The target was the phenylacetic acid degradation protein from Actinomycetota.

Target sequence: MEREGPFWDFVAGRAEPPPAARTLGWKLEDVDPSAGTIRIAFEARPEFLNPMGNVQGGFLAAMLDDTLGPALVATLEPDQFAPTIELKVNFLRPARTGTLVGTGRVVHRGGTIAFLEGDLRDAEGTVVATATATARIVRAG

Starting antibody Fv, numbered sequentially along each chain: VH: QVQLQQPGAELVKPGASVKLSCKASGYTFTIYAMNWVKQRPGQGLEWIGNIFPRSRTTHYNEKFKNKATLTVDTSSSTAYMQLSSLTSDDSAVYYCANFTTRAAYWGQGTLVTVSA VL: DIVMTQAAPSVPVTPGESVSISCRSSKSLKDIVGDDWLYWFLQRPGQSPQLLIYRASKRASGVPDRFSGSGSGTAFTLRISRVEAEDVGVYYCLQLIEDPYTFGAGTKLELK

Modelled complex:
């Protein structure tokens, strides 16, 4: 598949990261568009912590959204985009500051709807959260 | 179509500064990095650095860190490079360029001549 | 810094011949998905550089099919079949995998 479009320009360092990706410390570690899989590193910053010193769940959800969405976007044609309709997250264990790694997979893709799943792991490989998502595939023009 | 427009020439004295411009059109200026490249007469190409216009994040080749300053004016889609403390070694053509995953767009270059 | 080496400073050719221009990098230019971030440019006399090949092997829009790129990792080749007079100029490779971006020294294609 030919690497084309804003997503690929961003991951190649030709274009500036989206602000949310910059905030989360988003970094591509692996992508396989034919398999619909992706691996993303994130930086859990002290600013993300709740009073107990654990990463607040909303930030973990944002990391998972920014794992699953790109897994799908990497499979799309340049004139397609895929807004998320639904994201469900299960928080399984506390997460601390440092590196968190998201893995994502396109479970099924029809012509207009895609189903996604993934998880978020800490530096020891422990799953701290899991997610499923539904996205709509739209052609810009 | 993408266009990067640069003035053709600048004649400057040693020790002075010059500010070179590069006006962009035909793409989303605020998102893509603008690169600057030096070419001395009859010689090869050297990357000076780049700037990301929205954040104004800059990256410099260490060789040019104390020579060049990159800025932008996003309202006019124009990138600038200021060269300071000019010497004869700074006499060169200076290009602006936009590199993407599938393309490269170059300005026509500005010939800077440093002469007493 | 990644050093880009074009071993031949010039290559004489007769129109109609095929030629190859080589470029080596001191470090792999391959990204995590296997693409090589090596670009080839032609600079004709008095002109700005023009992109010929992007990501090692892909021909830029409007570039004739007599230009092709090959290679991977640290060794790359630009091939020009059936050289024409308009192909004279200096050919540069550029790596775009890591900052600072670096060019090869250039290979001048000369008639005869």
């Amino acid at each position: 598949m030919e690497r084309e479009g804003p997503f690929w320009d961003f991951v190649a360092g030709r274009a500036e990261p989206p602000p949310a990706a910059r905030t989360l410390g988003w970094k591509l570690e692996d992508v396989d568009p034919s398999a619909g899989t992706i691996r993303i590193a994130f930086e859990a910053r002290p600013e993300f912590l709740n009073p107990m010193g654990n990463v607040q769940g909303g930030f973990l959800a944002a990391m998972l959204d920014d794992t699953l969405g790109p897994a799908l976007v990497a499979t799309l044609e340049p004139d397609q985009f895929a807004p998320t309709i639904e994201l469900k997250v299960n928080f399984l264990r506390p997460a601390r500051t440092g590196t968190l790694v998201g893995t994502g997979r396109v479970v099924h893709r029809g012509g207009t709807i895609a189903f996604l799943e993934g998880d978020l792991r800490d530096a020891e490989g422990t799953v701290v959260a899991t997610a499923t998502a539904t996205a709509r595939i739209v052609r810009a023009g | 179509q993408v266009q990067l427009q640069q003035p053709g020439a600048e004649l400057v004295k040693p020790g002075a500064s010059v500010k070179l411009s590069c006006k962009a059109s035909g793409y989303t200026f605020t998102i893509y990095a603008m690169n600057w490249v030096k070419q001395r007469p009859g010689q090869g190409l050297e990357w000076i650095g780049n700037i990301f216009p929205r954040s104004r994040t800059t990256h410099y080749n260490e060789k040019f860190k104390n020579k060049a300053t990159l800025t932008v004016d996003t309202s006019s889609s124009t990138a600038y490079m200021q060269l300071s403390s000019l010497t004869s070694d700074d006499s060169a053509v200076y290009y602006c360029a936009n590199f993407t995953t599938r393309a490269a767009y170059w300005g026509q270059g500005t010939l800077v001549t440093v002469s007493a | 810094d990644i050093v880009m080496t074009q071993a031949a400073p010039s290559v004489p050719v007769t129109p109609g011949e095929s030629v190859s221009i080589s470029c080596r990098s001191s470090k792999s230019l391959k990204d995590i998905v296997g693409d090589d971030w090596l670009y080839w440019f032609l600079q004709r006399p008095g002109q700005s550089p023009q992109l010929l090949i992007y990501r090692a092997s892909k021909r830029a829009s409007g570039v004739p099919d007599r230009f092709s790129g090959s290679g991977s990792g640290t060794a790359f080749t630009l091939r020009i079949s059936r050289v024409e007079a308009e192909d004279v100029g200096v050919y540069y490779c550029l790596q775009l995998i890591e900052d600072p971006y670096t060019f090869g020294a250039g290979t001048k294609l000369e008639l005869k």

All structures and binding effects described here were predicted by computation, and none was measured experimentally.

The first mutant, VL L96F in CDR-L3, was predicted to bind far worse than the starting design, which served as the reference. The leucine had made a backbone hydrogen bond to target R14. Phenylalanine could not be placed reliably in the modelled complex, so poor accommodation of its larger ring remained only a possible explanation.

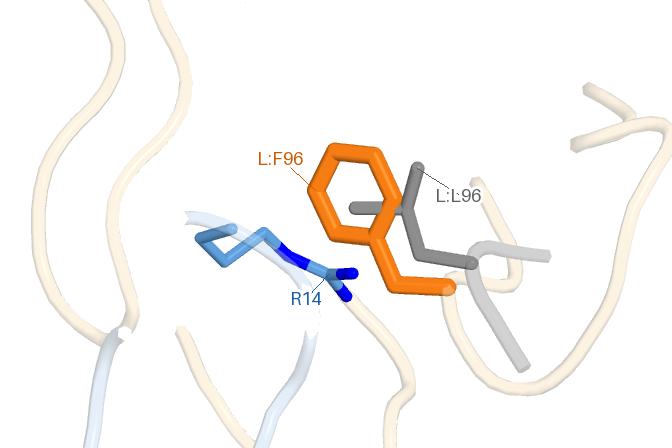
VL L96F beside target R14, with the old side chain in gray, the new one in orange and the target in blue. Dashes in these pictures mark polar contacts in a single prediction; some don't hold up in repeat predictions, and the text doesn't count them.

VH Y32H, in CDR-H1, was disfavored by the calculation. Tyrosine had hydrogen-bonded to target D9 and lain against D9 and A15. Histidine kept the hydrogen bond but rested against target R14 and A15 instead. The smaller ring probably covered D9 less well, suggesting that the tyrosine contributed shape as well as a polar group.

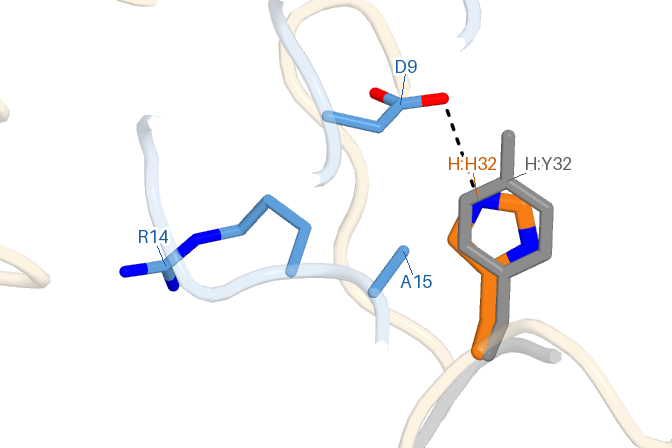
VH Y32H with target D9, R14 and A15.

With VL W37N, in CDR-L1, the modelled interaction got stronger. Tryptophan had packed against target A12, whereas asparagine formed a hydrogen bond to target R14. Elsewhere, VL K58 gained a salt bridge to target E2. A small polar side chain apparently suited the neighborhood of the arginine better than a bulky indole did. This mutant became the reference.

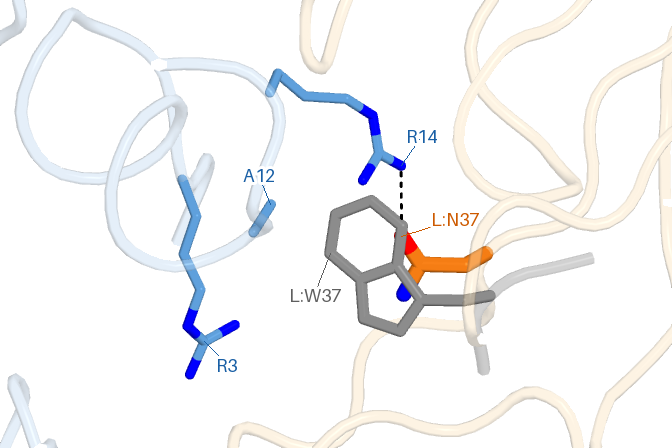
VL W37N with target R3, A12 and R14.

VH A103G, in CDR-H3, left predicted binding about the same. Neither residue made a lasting contact with the target. Nearby, VH T101 gained contacts with target W8 and the G5 backbone, and VL Y54 hydrogen-bonded to target E4, while VL R55 lost its salt bridge to target E2. These shifts brought no net advantage, and alanine was retained.

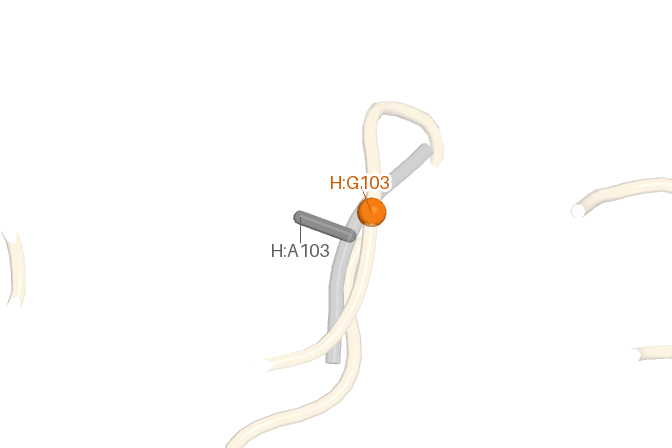
VH A103G, with no target residue close enough to be drawn.

The CDR-H2 mutant VH R54N was predicted to bind worse. Arginine had lain against target E16 and P19, but the shorter asparagine reached only E16. VH T101 gained a hydrogen bond to target R14, yet VL L96 lost its backbone hydrogen bond and packing there, and the bridge from VL K58 to target E2 disappeared. The cost may therefore have arisen partly away from the mutation.

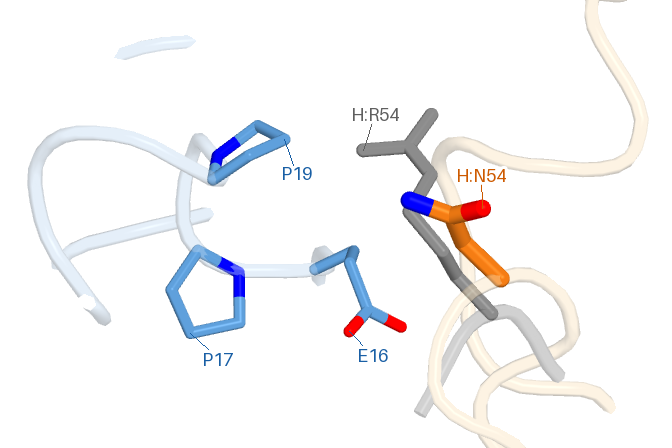
VH R54N with target E16, P17 and P19.

At the same position, VH R54M weakened the modelled interaction. Methionine preserved the packing against target E16 and P19, so reach alone was not enough. Again VH T101 gained a hydrogen bond to target R14 as VL L96 lost its own, and VL K58 lost its salt bridge. VL V33 also parted from target V31. In this reference, either the loss of positive charge near E16 or the shared rearrangement could have explained both results.

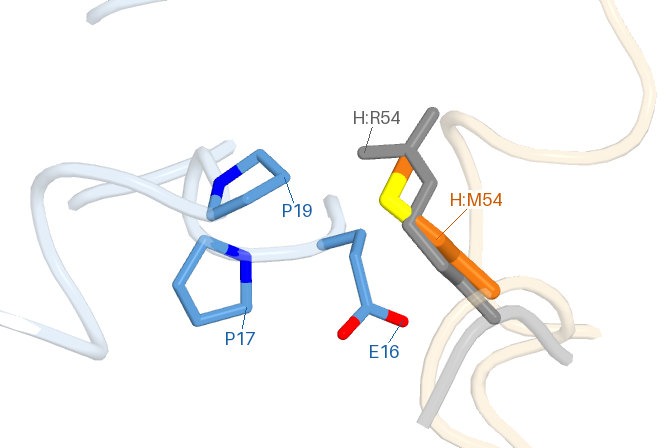
VH R54M with target E16, P17 and P19.

The calculation was essentially indifferent to VL N37D. Aspartate turned the hydrogen bond with target R14 into a salt bridge, but VL V33 lost contact with target V31 and VL R55 lost its bridge to target E2. Both small polar residues seemed acceptable partners for the arginine, with no net benefit from the added charge. Asparagine stayed.

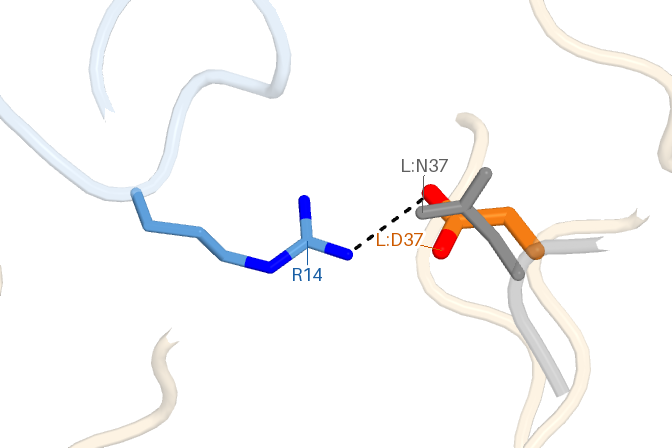
VL N37D with target R14.

VL L96F, now made in the reference carrying VL W37N, was strongly disfavored by the calculation. Leucine had both packed against target R14 and bonded to it through the backbone. Phenylalanine kept only the packing. A side chain can disturb a main-chain interaction, and here the rigid ring plausibly pushed the loop out of hydrogen-bonding position.

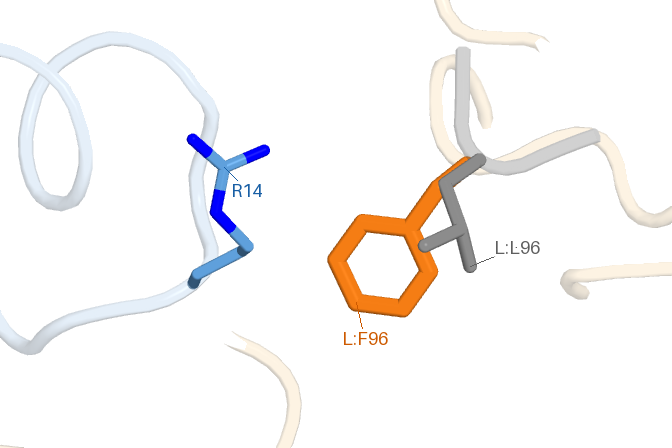
VL L96F with target R14.

VH T101S, in CDR-H3, made the modelled interaction much weaker. Serine kept threonine's hydrogen bonds to target D9 but no longer packed against it, contacting target E4 and the G5 backbone instead. VL Y54 and VL R55 also gained polar contacts with E4. Meanwhile, VL N37 lost its hydrogen bond to target R14, VL V33 its contact with target V31, and VL R55 its bridge to target E2. Threonine's extra methyl group may have seated the loop on D9 in a way that supported the surrounding interface.

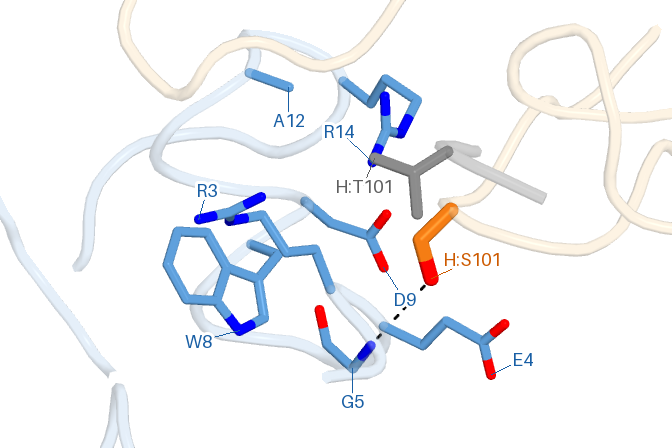
VH T101S with target residues including E4, G5, D9 and R14.

The neighboring mutation, VH R102H, was favored by the calculation. Arginine had packed against target E4 and formed a salt bridge with it, and histidine retained only the packing. New hydrogen bonds appeared from VH T101 to the backbone of target R3 and from VL Y54 to target E4. The compact ring may have let its neighbors approach the target more closely, outweighing the lost ion pair. VH R102H joined VL W37N in the reference.

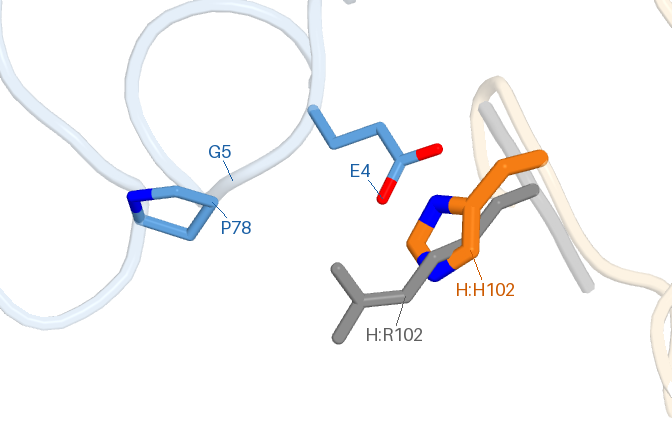
VH R102H with target E4, G5 and P78.

Predicted binding was practically unchanged by VH A33G, in CDR-H1. Both alanine and glycine made a main-chain hydrogen bond to the backbone of target R14, an interaction that evidently did not need the methyl group. The mutation was not carried forward.

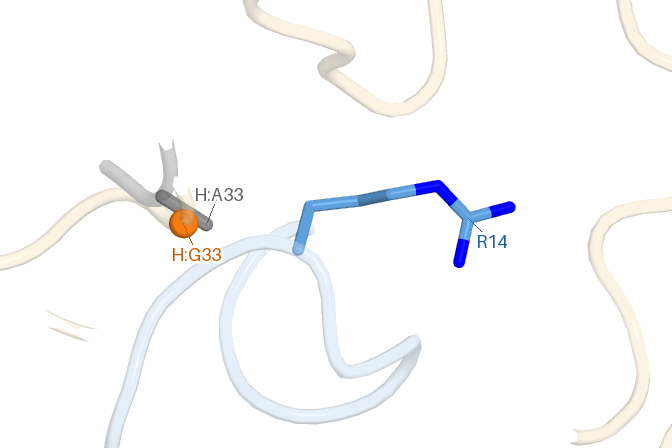
VH A33G with target R14.

VL V33Y, in CDR-L1, was predicted to bind worse. Valine had touched only target R3 in this reference, whereas tyrosine spread across R3, W8, L28 and V31. However, the adjacent VL I32 lost its packing against target L28 and E29. The large ring seemed to gain its contacts by displacing a well-placed neighbor.

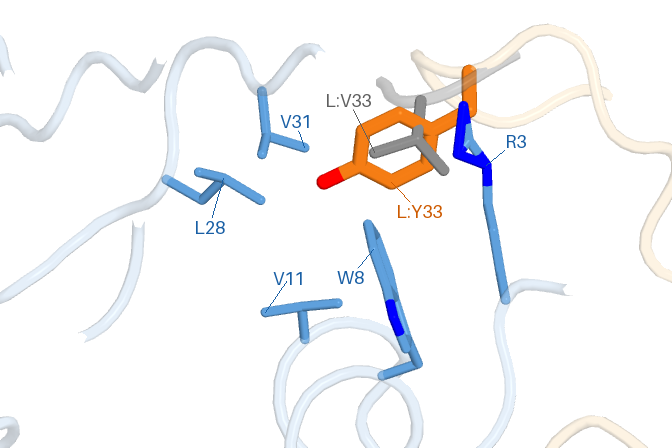
VL V33Y with target R3, W8, V11, L28 and V31.

The framework mutation VL Y54H strengthened the modelled interaction. Tyrosine had hydrogen-bonded to target E4, which histidine only grazed, so the local contacts did not explain the gain. Elsewhere, VH T100 acquired a backbone hydrogen bond to target R14 and VL R55 stopped packing against target R3, leaving open an indirect benefit. The mutation was added to the reference.

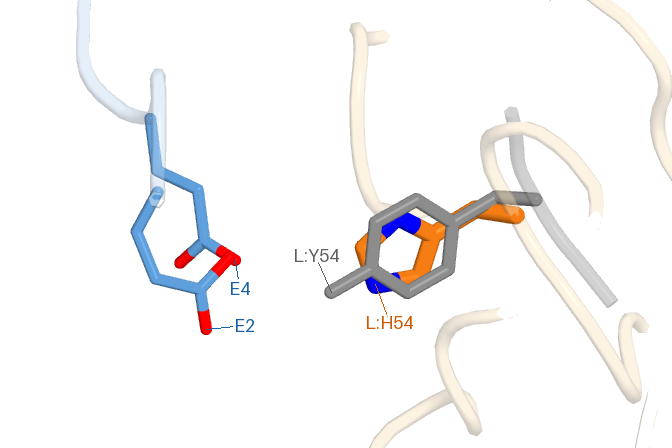
VL Y54H with target E2 and E4.

Repeated in this background, VH R54N was neither favored nor disfavored by the calculation. The arginine now made a backbone hydrogen bond to target E16 without resting on P19, and asparagine packed against E16. None of the earlier distant losses recurred, which suggested that the value of this arginine depended on the rest of the interface. The reference was unchanged.

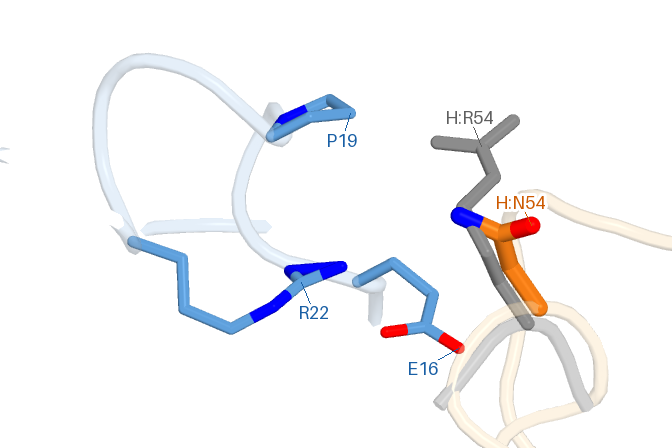
VH R54N with target E16, P19 and R22.

With VH T100K, in CDR-H3, the modelled interaction got weaker. Threonine's backbone hydrogen bond to target R14 was lost, and lysine lay against target D9 without forming a salt bridge. A long, positively charged side chain was probably a poor fit so near the arginine. Threonine was kept.

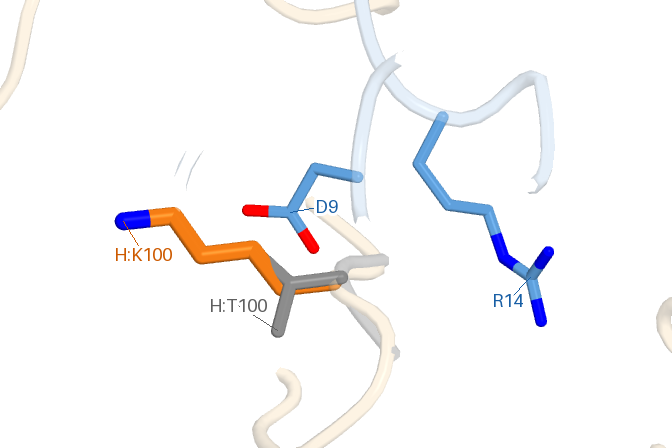
VH T100K with target D9 and R14.

The best design overall was VH R102H/VL W37N/VL Y54H. It was predicted to bind far better than the starting antibody, and its interface was modelled with confidence.

Final sequence: VH: QVQLQQPGAELVKPGASVKLSCKASGYTFTIYAMNWVKQRPGQGLEWIGNIFPRSRTTHYNEKFKNKATLTVDTSSSTAYMQLSSLTSDDSAVYYCANFTTHAAYWGQGTLVTVSA VL: DIVMTQAAPSVPVTPGESVSISCRSSKSLKDIVGDDNLYWFLQRPGQSPQLLIHRASKRASGVPDRFSGSGSGTAFTLRISRVEAEDVGVYYCLQLIEDPYTFGAGTKLELK

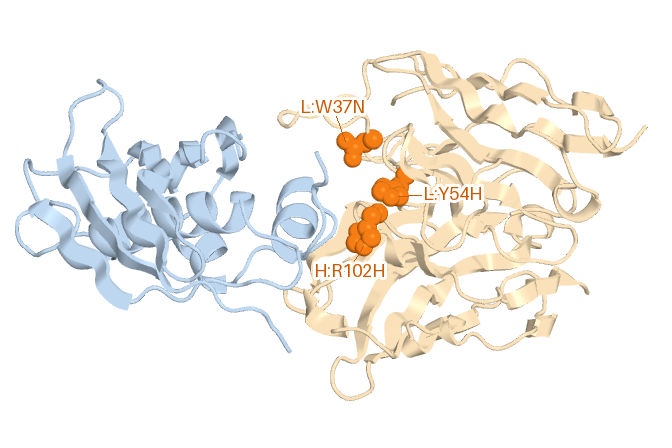
The whole final complex, with the target in pale blue, the antibody in pale orange and the mutated side chains as orange spheres.

Taken together, the predictions favored a binder that surrounded target R14 with hydrogen-bonding partners. These were a small polar residue at VL 37 (asparagine or aspartate), VL Y39, and backbone contacts at VL L96, VH A33 and VH T100. Target D9 was best served by side chains that combined hydrogen bonding with packing, namely VH Y32 and VH T101. Near target E4, histidine was preferred to arginine at VH 102 and to tyrosine at VL 54, while VL R55 supplied a salt bridge. On one flank, VH I31, F52, R54 and S55 engaged target E16. On the other, VL D35 paired with target R3, and the aliphatic VL I32 and V33 covered target L28, E29 and R3.

The calculations argued against phenylalanine at VL 96 and serine at VH 101 above all. They also disfavored the bulky aromatics seen at VL 33 and VL 37, histidine at VH 32 and lysine at VH 100, while replacing VH R54 was at best neutral. Extra packing or an added salt bridge did not in itself improve predicted binding, and the favored designs preserved the fit around target D9 and R14.